# Designing a nanobody against a T9SS type A sorting domain

A phenylalanine on a beta strand is the most distinctive residue of the site discussed here, which belongs to a bacterial T9SS type A sorting domain-containing protein. The binder is a nanobody (VHH). Every structure and binding effect below is a computational prediction, not a measurement.

Target sequence: MPTEYKLEQNYPNPFNPSTIISYQLPKAGNVTLKVFDVLGREVATLVDEFRTAGSYEVEFNPASSIKNPASGIYFYQLKAGEFVETKKMLLLK

Starting nanobody: QVQLVESGGGLVQVGGSLRLSCVVSGSAFSLLLMGWYRQAPGKRREMVADIWLLGNGNYAGSVKGRFTISRDNAKKTSYLQMNNVKPEDTGVYYCRLLDVDDYWGQGTQVTVSS

The two are predicted to dock like this:
Amino acid sequence: MPTEYKLEQNYPNPFNPSTIISYQLPKAGNVTLKVFDVLGREVATLVDEFRTAGSYEVEFNPASSIKNPASGIYFYQLKAGEFVETKKMLLLK
Amino acid sequence: QVQLVESGGGLVQVGGSLRLSCVVSGSAFSLLLMGWYRQAPGKRREMVADIWLLGNGNYAGSVKGRFTISRDNAKKTSYLQMNNVKPEDTGVYYCRLLDVDDYWGQGTQVTVSS
Repeated sequence: MPTEYKLEQNYPNPFNPSTIISYQLPKAGNVTLKVFDVLGREVATLVDEFRTAGSYEVEFNPASSIKNPASGIYFYQLKAGEFVETKKMLLLK
Repeated sequence: QVQLVESGGGLVQVGGSLRLSCVVSGSAFSLLLMGWYRQAPGKRREMVADIWLLGNGNYAGSVKGRFTISRDNAKKTSYLQMNNVKPEDTGVYYCRLLDVDDYWGQGTQVTVSS
């Protein structure tokens, strides 16, 4: 059982065509995990629901959310209660 | 080399205001996401606010409505306006630039006294 919030670096990184984003929740609550492009536009929502305490993995495949996704940097942000963290990932087609 | 320099920290009374500044020097790629984090003794560093190059600010719930993040792209500077400060706002405030690389400042102390 996790004792703290954590947002992990995605793996693989760089990635093609998809990657796994892992995170930890020490207590239950509403969670969002969103992906942004280099202009700060939200391009995907990977998680937007209530989650119990635990460790989680979610797959991001840009083609599922973005028409003709470009190679380049994307950002992912986890919000869970007061915890907010943002990391970057690199798509190399 | 990119460097981030915070200023504006210090002692402030409960209910008062303080403005923090962070200047980016060197050749950052795009100044894409600028942010402010804070760390109180014995606690993990937490996000306070961030602001995308082309977006509005995002805020931690504990500061929403009291703090405002802004940026001046010509001066490569981000600002954190802290209003109606509370004792729990005490901590070291760090500037962050998340671009092609992840840069952090060395921090500036904010102490809220009654």

Numbering is sequential along each chain, with no antibody scheme. Substitutions are always in the nanobody.

## Design 1: W52F, N56V, D99S, V100D

W52F and N56V fall in CDR2, D99S and V100D in CDR3. The starting nanobody has no reliable docked position, so the old residues have no assignable contacts. Compared with the start, predicted binding is far better, and this becomes the best design so far.

F52 lies against the target's F36, G40 and F75, a nonpolar patch that suits a phenyl ring. S99 grazes the target's I73 and K88, D100 grazes K88, and V56 makes no lasting contact. F52 is a plausible contributor, but the four substitutions share the credit.

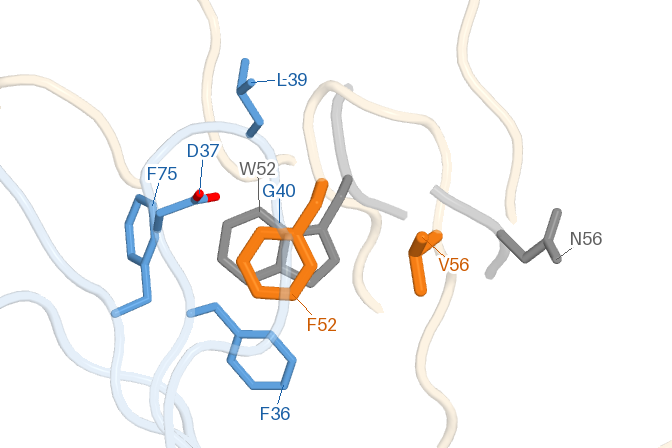
W52F and N56V near the target's F36, G40 and F75, with old side chains gray, new ones orange and target residues blue. Dashes in these pictures mark polar contacts in a single prediction; some don't hold up in repeat predictions, and the text doesn't count them.

## Design 2: F52Y, D100Q

F52 rests on the target's F36, G40 and F75, while D100 just reaches K88. Carrying F52Y and D100Q, the modelled complex appears far less stable than the best design so far.

No dependable binding position remains. The added hydroxyl may fit the nonpolar patch poorly, though losing a negative charge near the lysine could also matter.

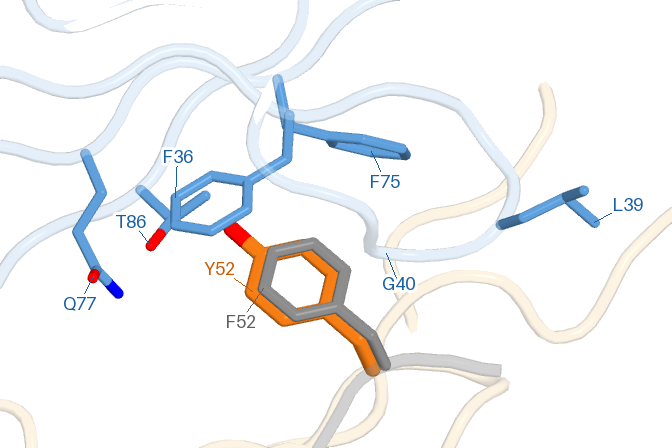
F52Y with the target's F36, L39, G40 and F75.

## Design 3: D101T

D101 in CDR3 brushes the target's K88. The predicted binding outlook for D101T is negative.

T101 brushes the same lysine, and the nanobody's D100 even gains a backbone hydrogen bond to it. The likely cost is the missing charge, since a carboxylate can attract a lysine without close contact.

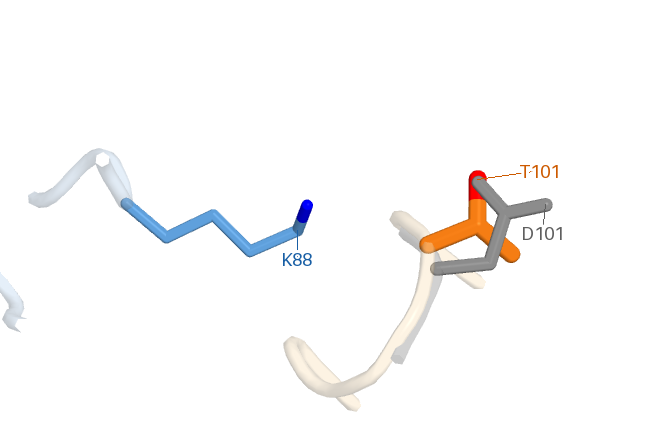
D101T beside the target's K88.

## Design 4: N58R, Y59E, L98A, D100K

In CDR2, N58 leans on the target's Q77 and Y59 grazes V84. In CDR3, L98 sits against the target's F75, T86, K87 and K88, and D100 skims K88. Basically, these four substitutions push predicted binding sharply downward.

R58 still meets Q77, but E59 loses contact, A98 only grazes F75, and K100 puts a positive charge near K88. The nanobody also loses its R96 salt bridge to the target's E85 and contacts with L39, despite gains that include a salt bridge from its D102 to K88. Lost packing and charge repulsion are both reasonable suspects.

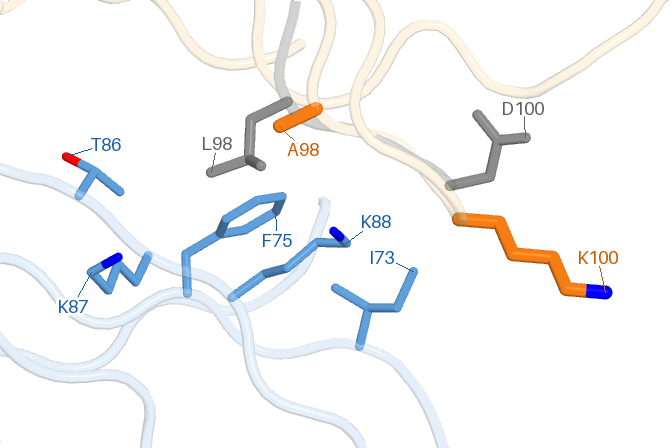
L98A and D100K with the target's I73, F75, T86, K87 and K88.

## Design 5: L53Y

L53 in CDR2 nestles against the target's L39. When L53Y is applied, the model says binding should weaken.

Y53 only skims the target's V38 and L39, and a new backbone hydrogen bond from D100 to K88 does not compensate. A flat, larger ring probably fits this aliphatic loop less snugly than leucine.

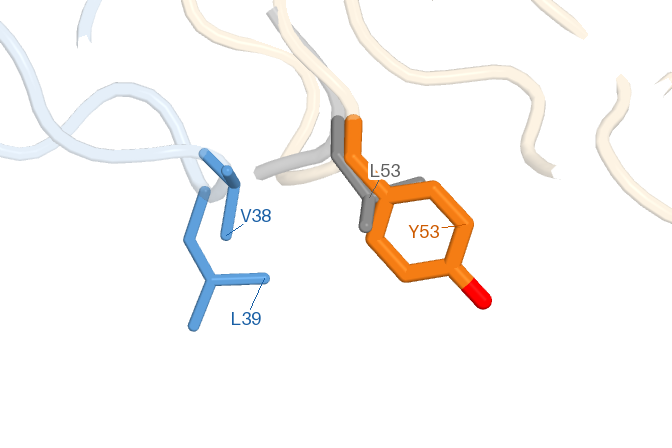
L53Y next to the target's V38 and L39.

## Design 6: L33I

L33 in CDR1 contacts the target's F75 and T86. Set against the best design so far, L33I is predicted to be far worse.

The nanobody no longer docks convincingly. Isoleucine is just as greasy as leucine but branches right beside the backbone, so the problem is probably shape.

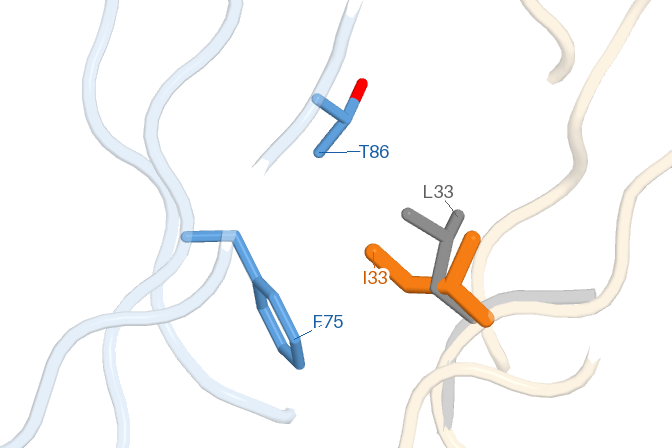
L33I with the target's F75 and T86.

## Design 7: L54I

L54 in CDR2 touches the target's L39 and R41 and forms a main-chain hydrogen bond with L39. With L54I, the modelled complex appears about as stable as the best design so far, which stays in place.

I54 gives up R41 but keeps both interactions with L39. A bond between backbones needs no particular side chain, which may explain the tolerance.

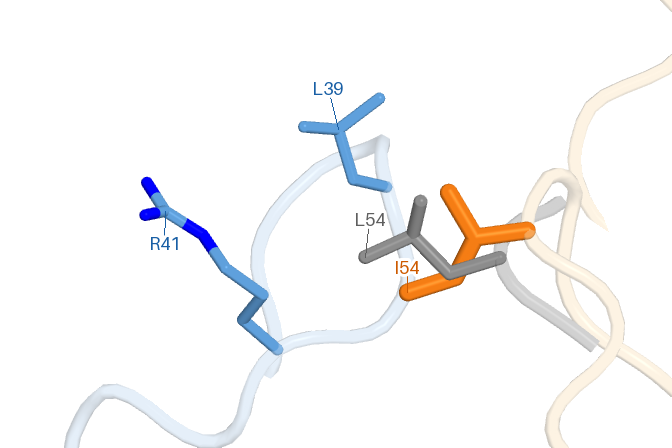
L54I alongside the target's L39 and R41.

## Design 8: F29Y, L32I, S99G, D100S

In CDR1, F29 grazes the target's I73, and L32 rests on V38 and F75. In CDR3, S99 and D100 both brush the target's K88, with S99 also reaching I73. The predicted outlook for this set is strongly negative.

I32 and G99 keep their predecessors' partners, S100 makes a backbone hydrogen bond to K88, and Y29 drifts out of contact. The nanobody's S62 gains a backbone hydrogen bond to the target's E82, but L53 loses its packing with L39 and L54 its hydrogen bond. A shifted fit or the lost D100 charge could be responsible.

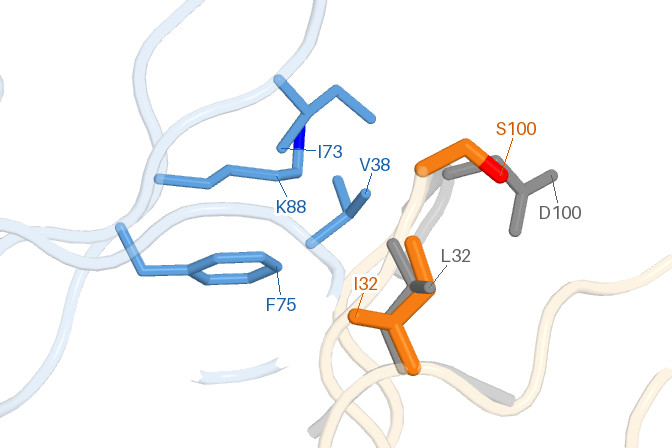
L32I and D100S with the target's V38, I73, F75 and K88.

## Design 9: L32F, L53F

L32 lies against the target's V38 and F75, and L53 against L39. In short, L32F with L53F drives predicted binding far down.

F32 reaches further, adding the target's F36 and G40, but F53 hardly meets L39. The nanobody's L33 loses F75, and L54 loses its hydrogen bond to L39. The added rings seem to crowd their neighbours, so touching more residues need not mean fitting better.

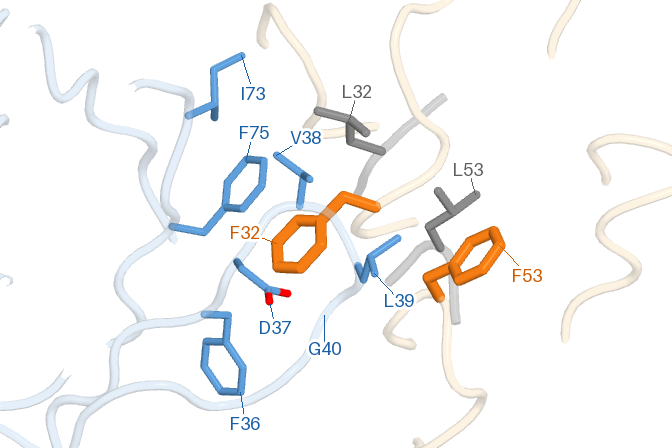
L32F and L53F among the target's F36, V38, L39, G40 and F75.

## Design 10: N58G

N58 in CDR2 leans on the target's Q77. With N58G applied, binding is expected to strengthen, and this becomes the best design so far.

The contacts do not explain the gain. G58 has no persistent partner, and the nanobody loses the D50 hydrogen bond to the target's T86, along with L53's packing and L54's hydrogen bond at L39. D100 gains its backbone hydrogen bond to K88, but that also appears in weaker designs. Glycine may relieve local strain.

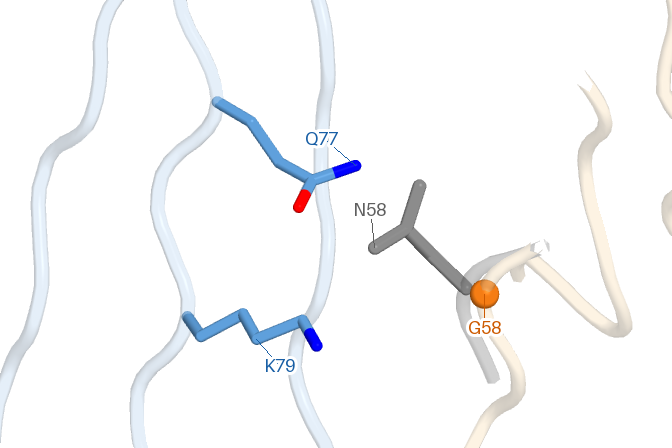
N58G near the target's Q77 and K79.

## Design 11: F29S, L98M

F29 currently has no regular partner on the target, while L98 contacts F75, T86, K87 and K88. Relative to the best design so far, the prediction for this pair is far worse.

S29 is also out of contact and M98 keeps the same partners, so the contacts offer no explanation. Flexible methionine may fit less firmly, or F29 may help hold CDR1 in shape.

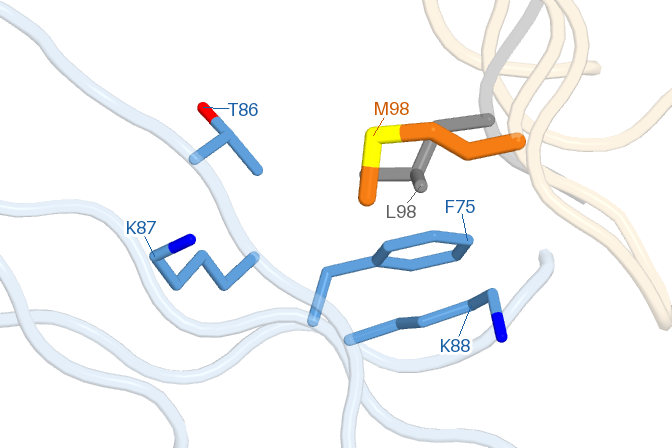
L98M with the target's F75, T86, K87 and K88.

## Design 12: L33F, D50P, L54Y, R96M

L33 touches the target's F75 and T86, D50 grazes Q77 and T86, L54 rests on L39, and R96 hydrogen-bonds to the T86 backbone. Carrying all four substitutions, the complex is predicted to be much less stable.

F33, P50 and Y54 keep the same partners, but M96 cannot replace arginine's hydrogen bond, and the nanobody's L98 loses T86. New framework contacts from Y37 and M47 to the target's E85 and T86 do not make up for it. Proline may also distort the start of CDR2, though no single cause is isolated.

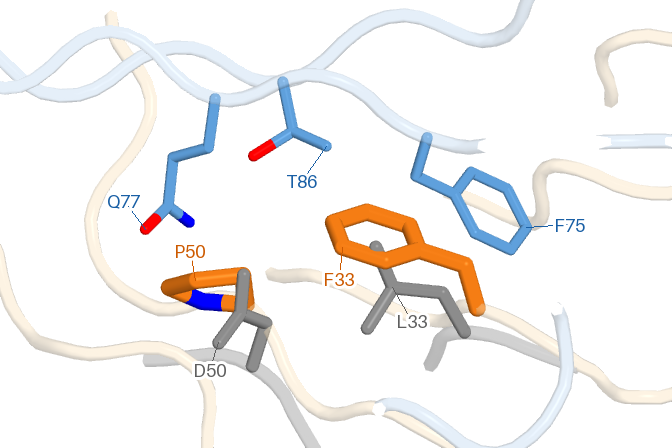
L33F and D50P with the target's F75, Q77 and T86.

## Design 13: F52D, L53Y

F52 now covers the target's F36, L39, G40 and F75, and L53 skims V38 and L39. The computed outlook for F52D with L53Y is strongly negative.

The model finds no trustworthy docking. L53Y alone was harmful on an earlier background but left the nanobody docked, so a carboxylate on the nonpolar patch is probably the larger problem.

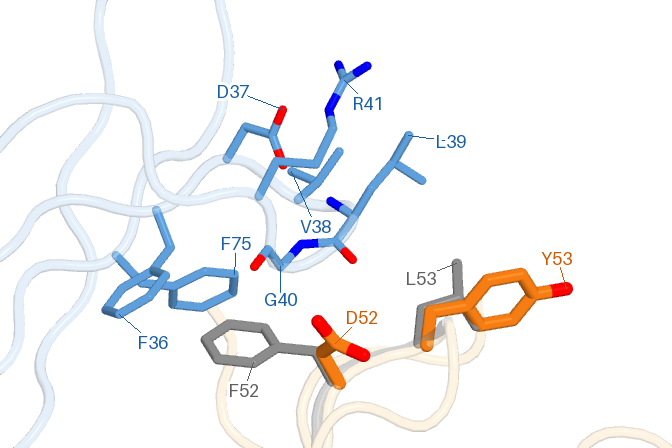
F52D and L53Y laid onto the earlier design's pose, near the target's F36, V38, L39, G40 and F75.

## Design 14: F52G, L54F, L98I, D100A

F52 covers the patch around the target's F36 and F75, and L54 touches L39. L98 spans the target's F75 and T86 through K88, while D100 makes a backbone hydrogen bond to K88. Together, these substitutions send predicted binding steeply downward.

Again there is no reliable placement. Deleting the F52 ring presumably leaves a large gap, but the other substitutions may contribute.

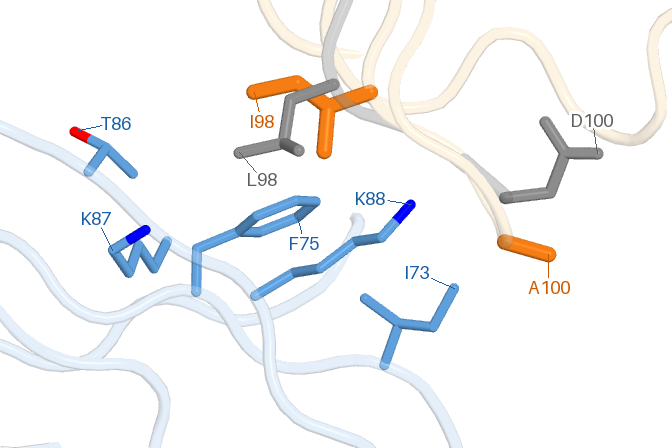
L98I and D100A with the target's I73, F75, T86, K87 and K88.

## Design 15: L98I

L98 lies against the target's F75, T86, K87 and K88. When L98I is applied alone, the modelled interaction should weaken.

I98 keeps the other partners but loses K87. Leucine's forked tip apparently matches this stretch of strand better than a branch near the backbone.

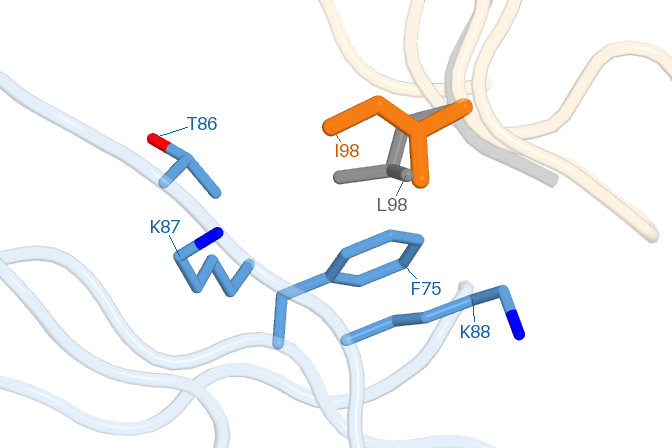
L98I against the target's F75, T86, K87 and K88.

## Design 16: L32G, L33I

L32 contacts the target's V38, I73 and F75, and L33 contacts F75 and T86. Compared with the best design so far, this pair is computed to be far worse.

G32 retains only a faint contact with F75, and I33 loses T86, although the nanobody's R44 gains a hydrogen bond to the target's Y5 backbone. Both substitutions probably thin the packing around F75, and L33I was already damaging alone.

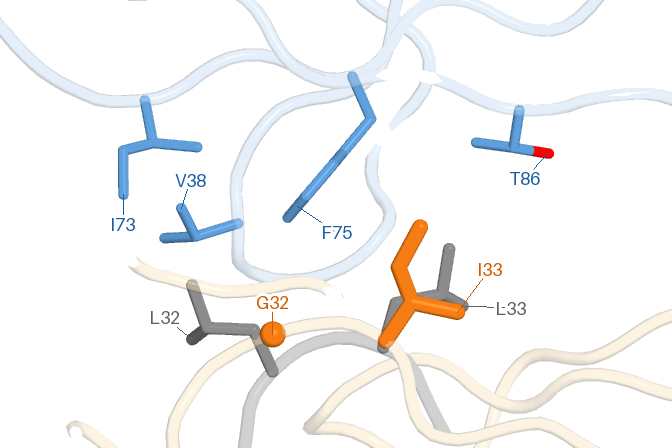
L32G and L33I with the target's V38, I73, F75 and T86.

## Design 17: D101E

D101 just brushes the target's K88. Carrying D101E, the modelled complex appears about as stable as the best design so far, and the substitution is not kept.

E101 makes the same light contact. Taken with D101T, this suggests that charge matters more here than side-chain length.

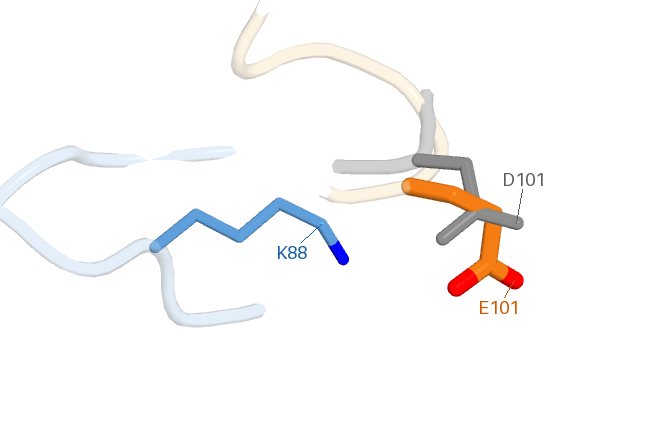
D101E beside the target's K88.

## Design 18: L33Y, L54E

L33 sits against the target's F75 and T86, and L54 against L39. The predicted binding outlook for L33Y with L54E is positive, and both are kept.

Y33 retains F75 and T86. E54 still touches L39, restores the main-chain hydrogen bond with it, and adds a salt bridge to the target's R41, while the nanobody's L53 settles back against L39. The charge pair is an attractive explanation, but neither substitution is tested alone.

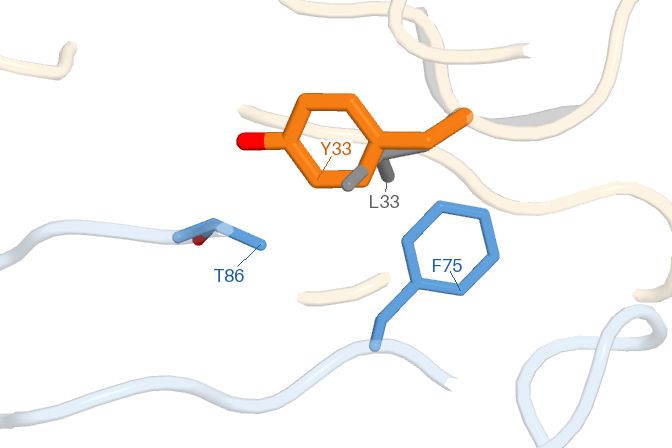
L33Y with the target's F75 and T86.

## The resulting nanobody

Design 18 is the best overall. It carries L33Y, W52F, L54E, N56V, N58G, D99S and V100D, has a confidently modelled interface, and is predicted to bind far better than the start.

Final sequence: QVQLVESGGGLVQVGGSLRLSCVVSGSAFSLLYMGWYRQAPGKRREMVADIFLEGVGGYAGSVKGRFTISRDNAKKTSYLQMNNVKPEDTGVYYCRLLSDDDYWGQGTQVTVSS

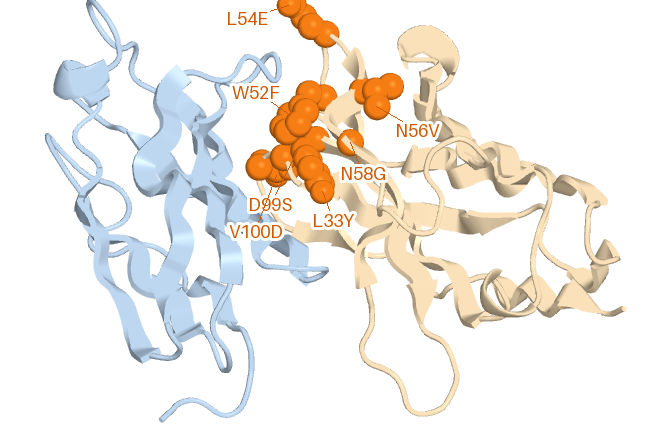
The whole final complex, with the target pale blue, the nanobody pale orange and side chains that differ from the start as orange spheres.

## What this target wants from a binder

The predictions favor well-fitted packing around the target's F75, supplied by the nanobody's L32, Y33, F52 and L98. They favor phenylalanine at 52, which also covers the target's F36 and G40, and leucine at 32 and 98. Position 33 accommodates leucine or tyrosine.

At the target's loop, they favor leucine at 53 against L39 and glutamate at 54 within reach of R41. Near the target's K88, they favor an acidic residue at 101 and, less certainly, at 100. The nanobody's R96 and D50 add hydrogen bonds to the target's T86 backbone and Q77, and glycine is preferred to asparagine at 58. Framework residues R44 and M47 touch the target's F83 and V84, while the nanobody's E46 sits near the like-charged E82, an untested possible liability.

The predictions argue against isoleucine at 33 or 98, an aromatic ring at 53, and removing the charge at 101. Every design that replaces F52 also loses its modelled docking, although each carries other substitutions too.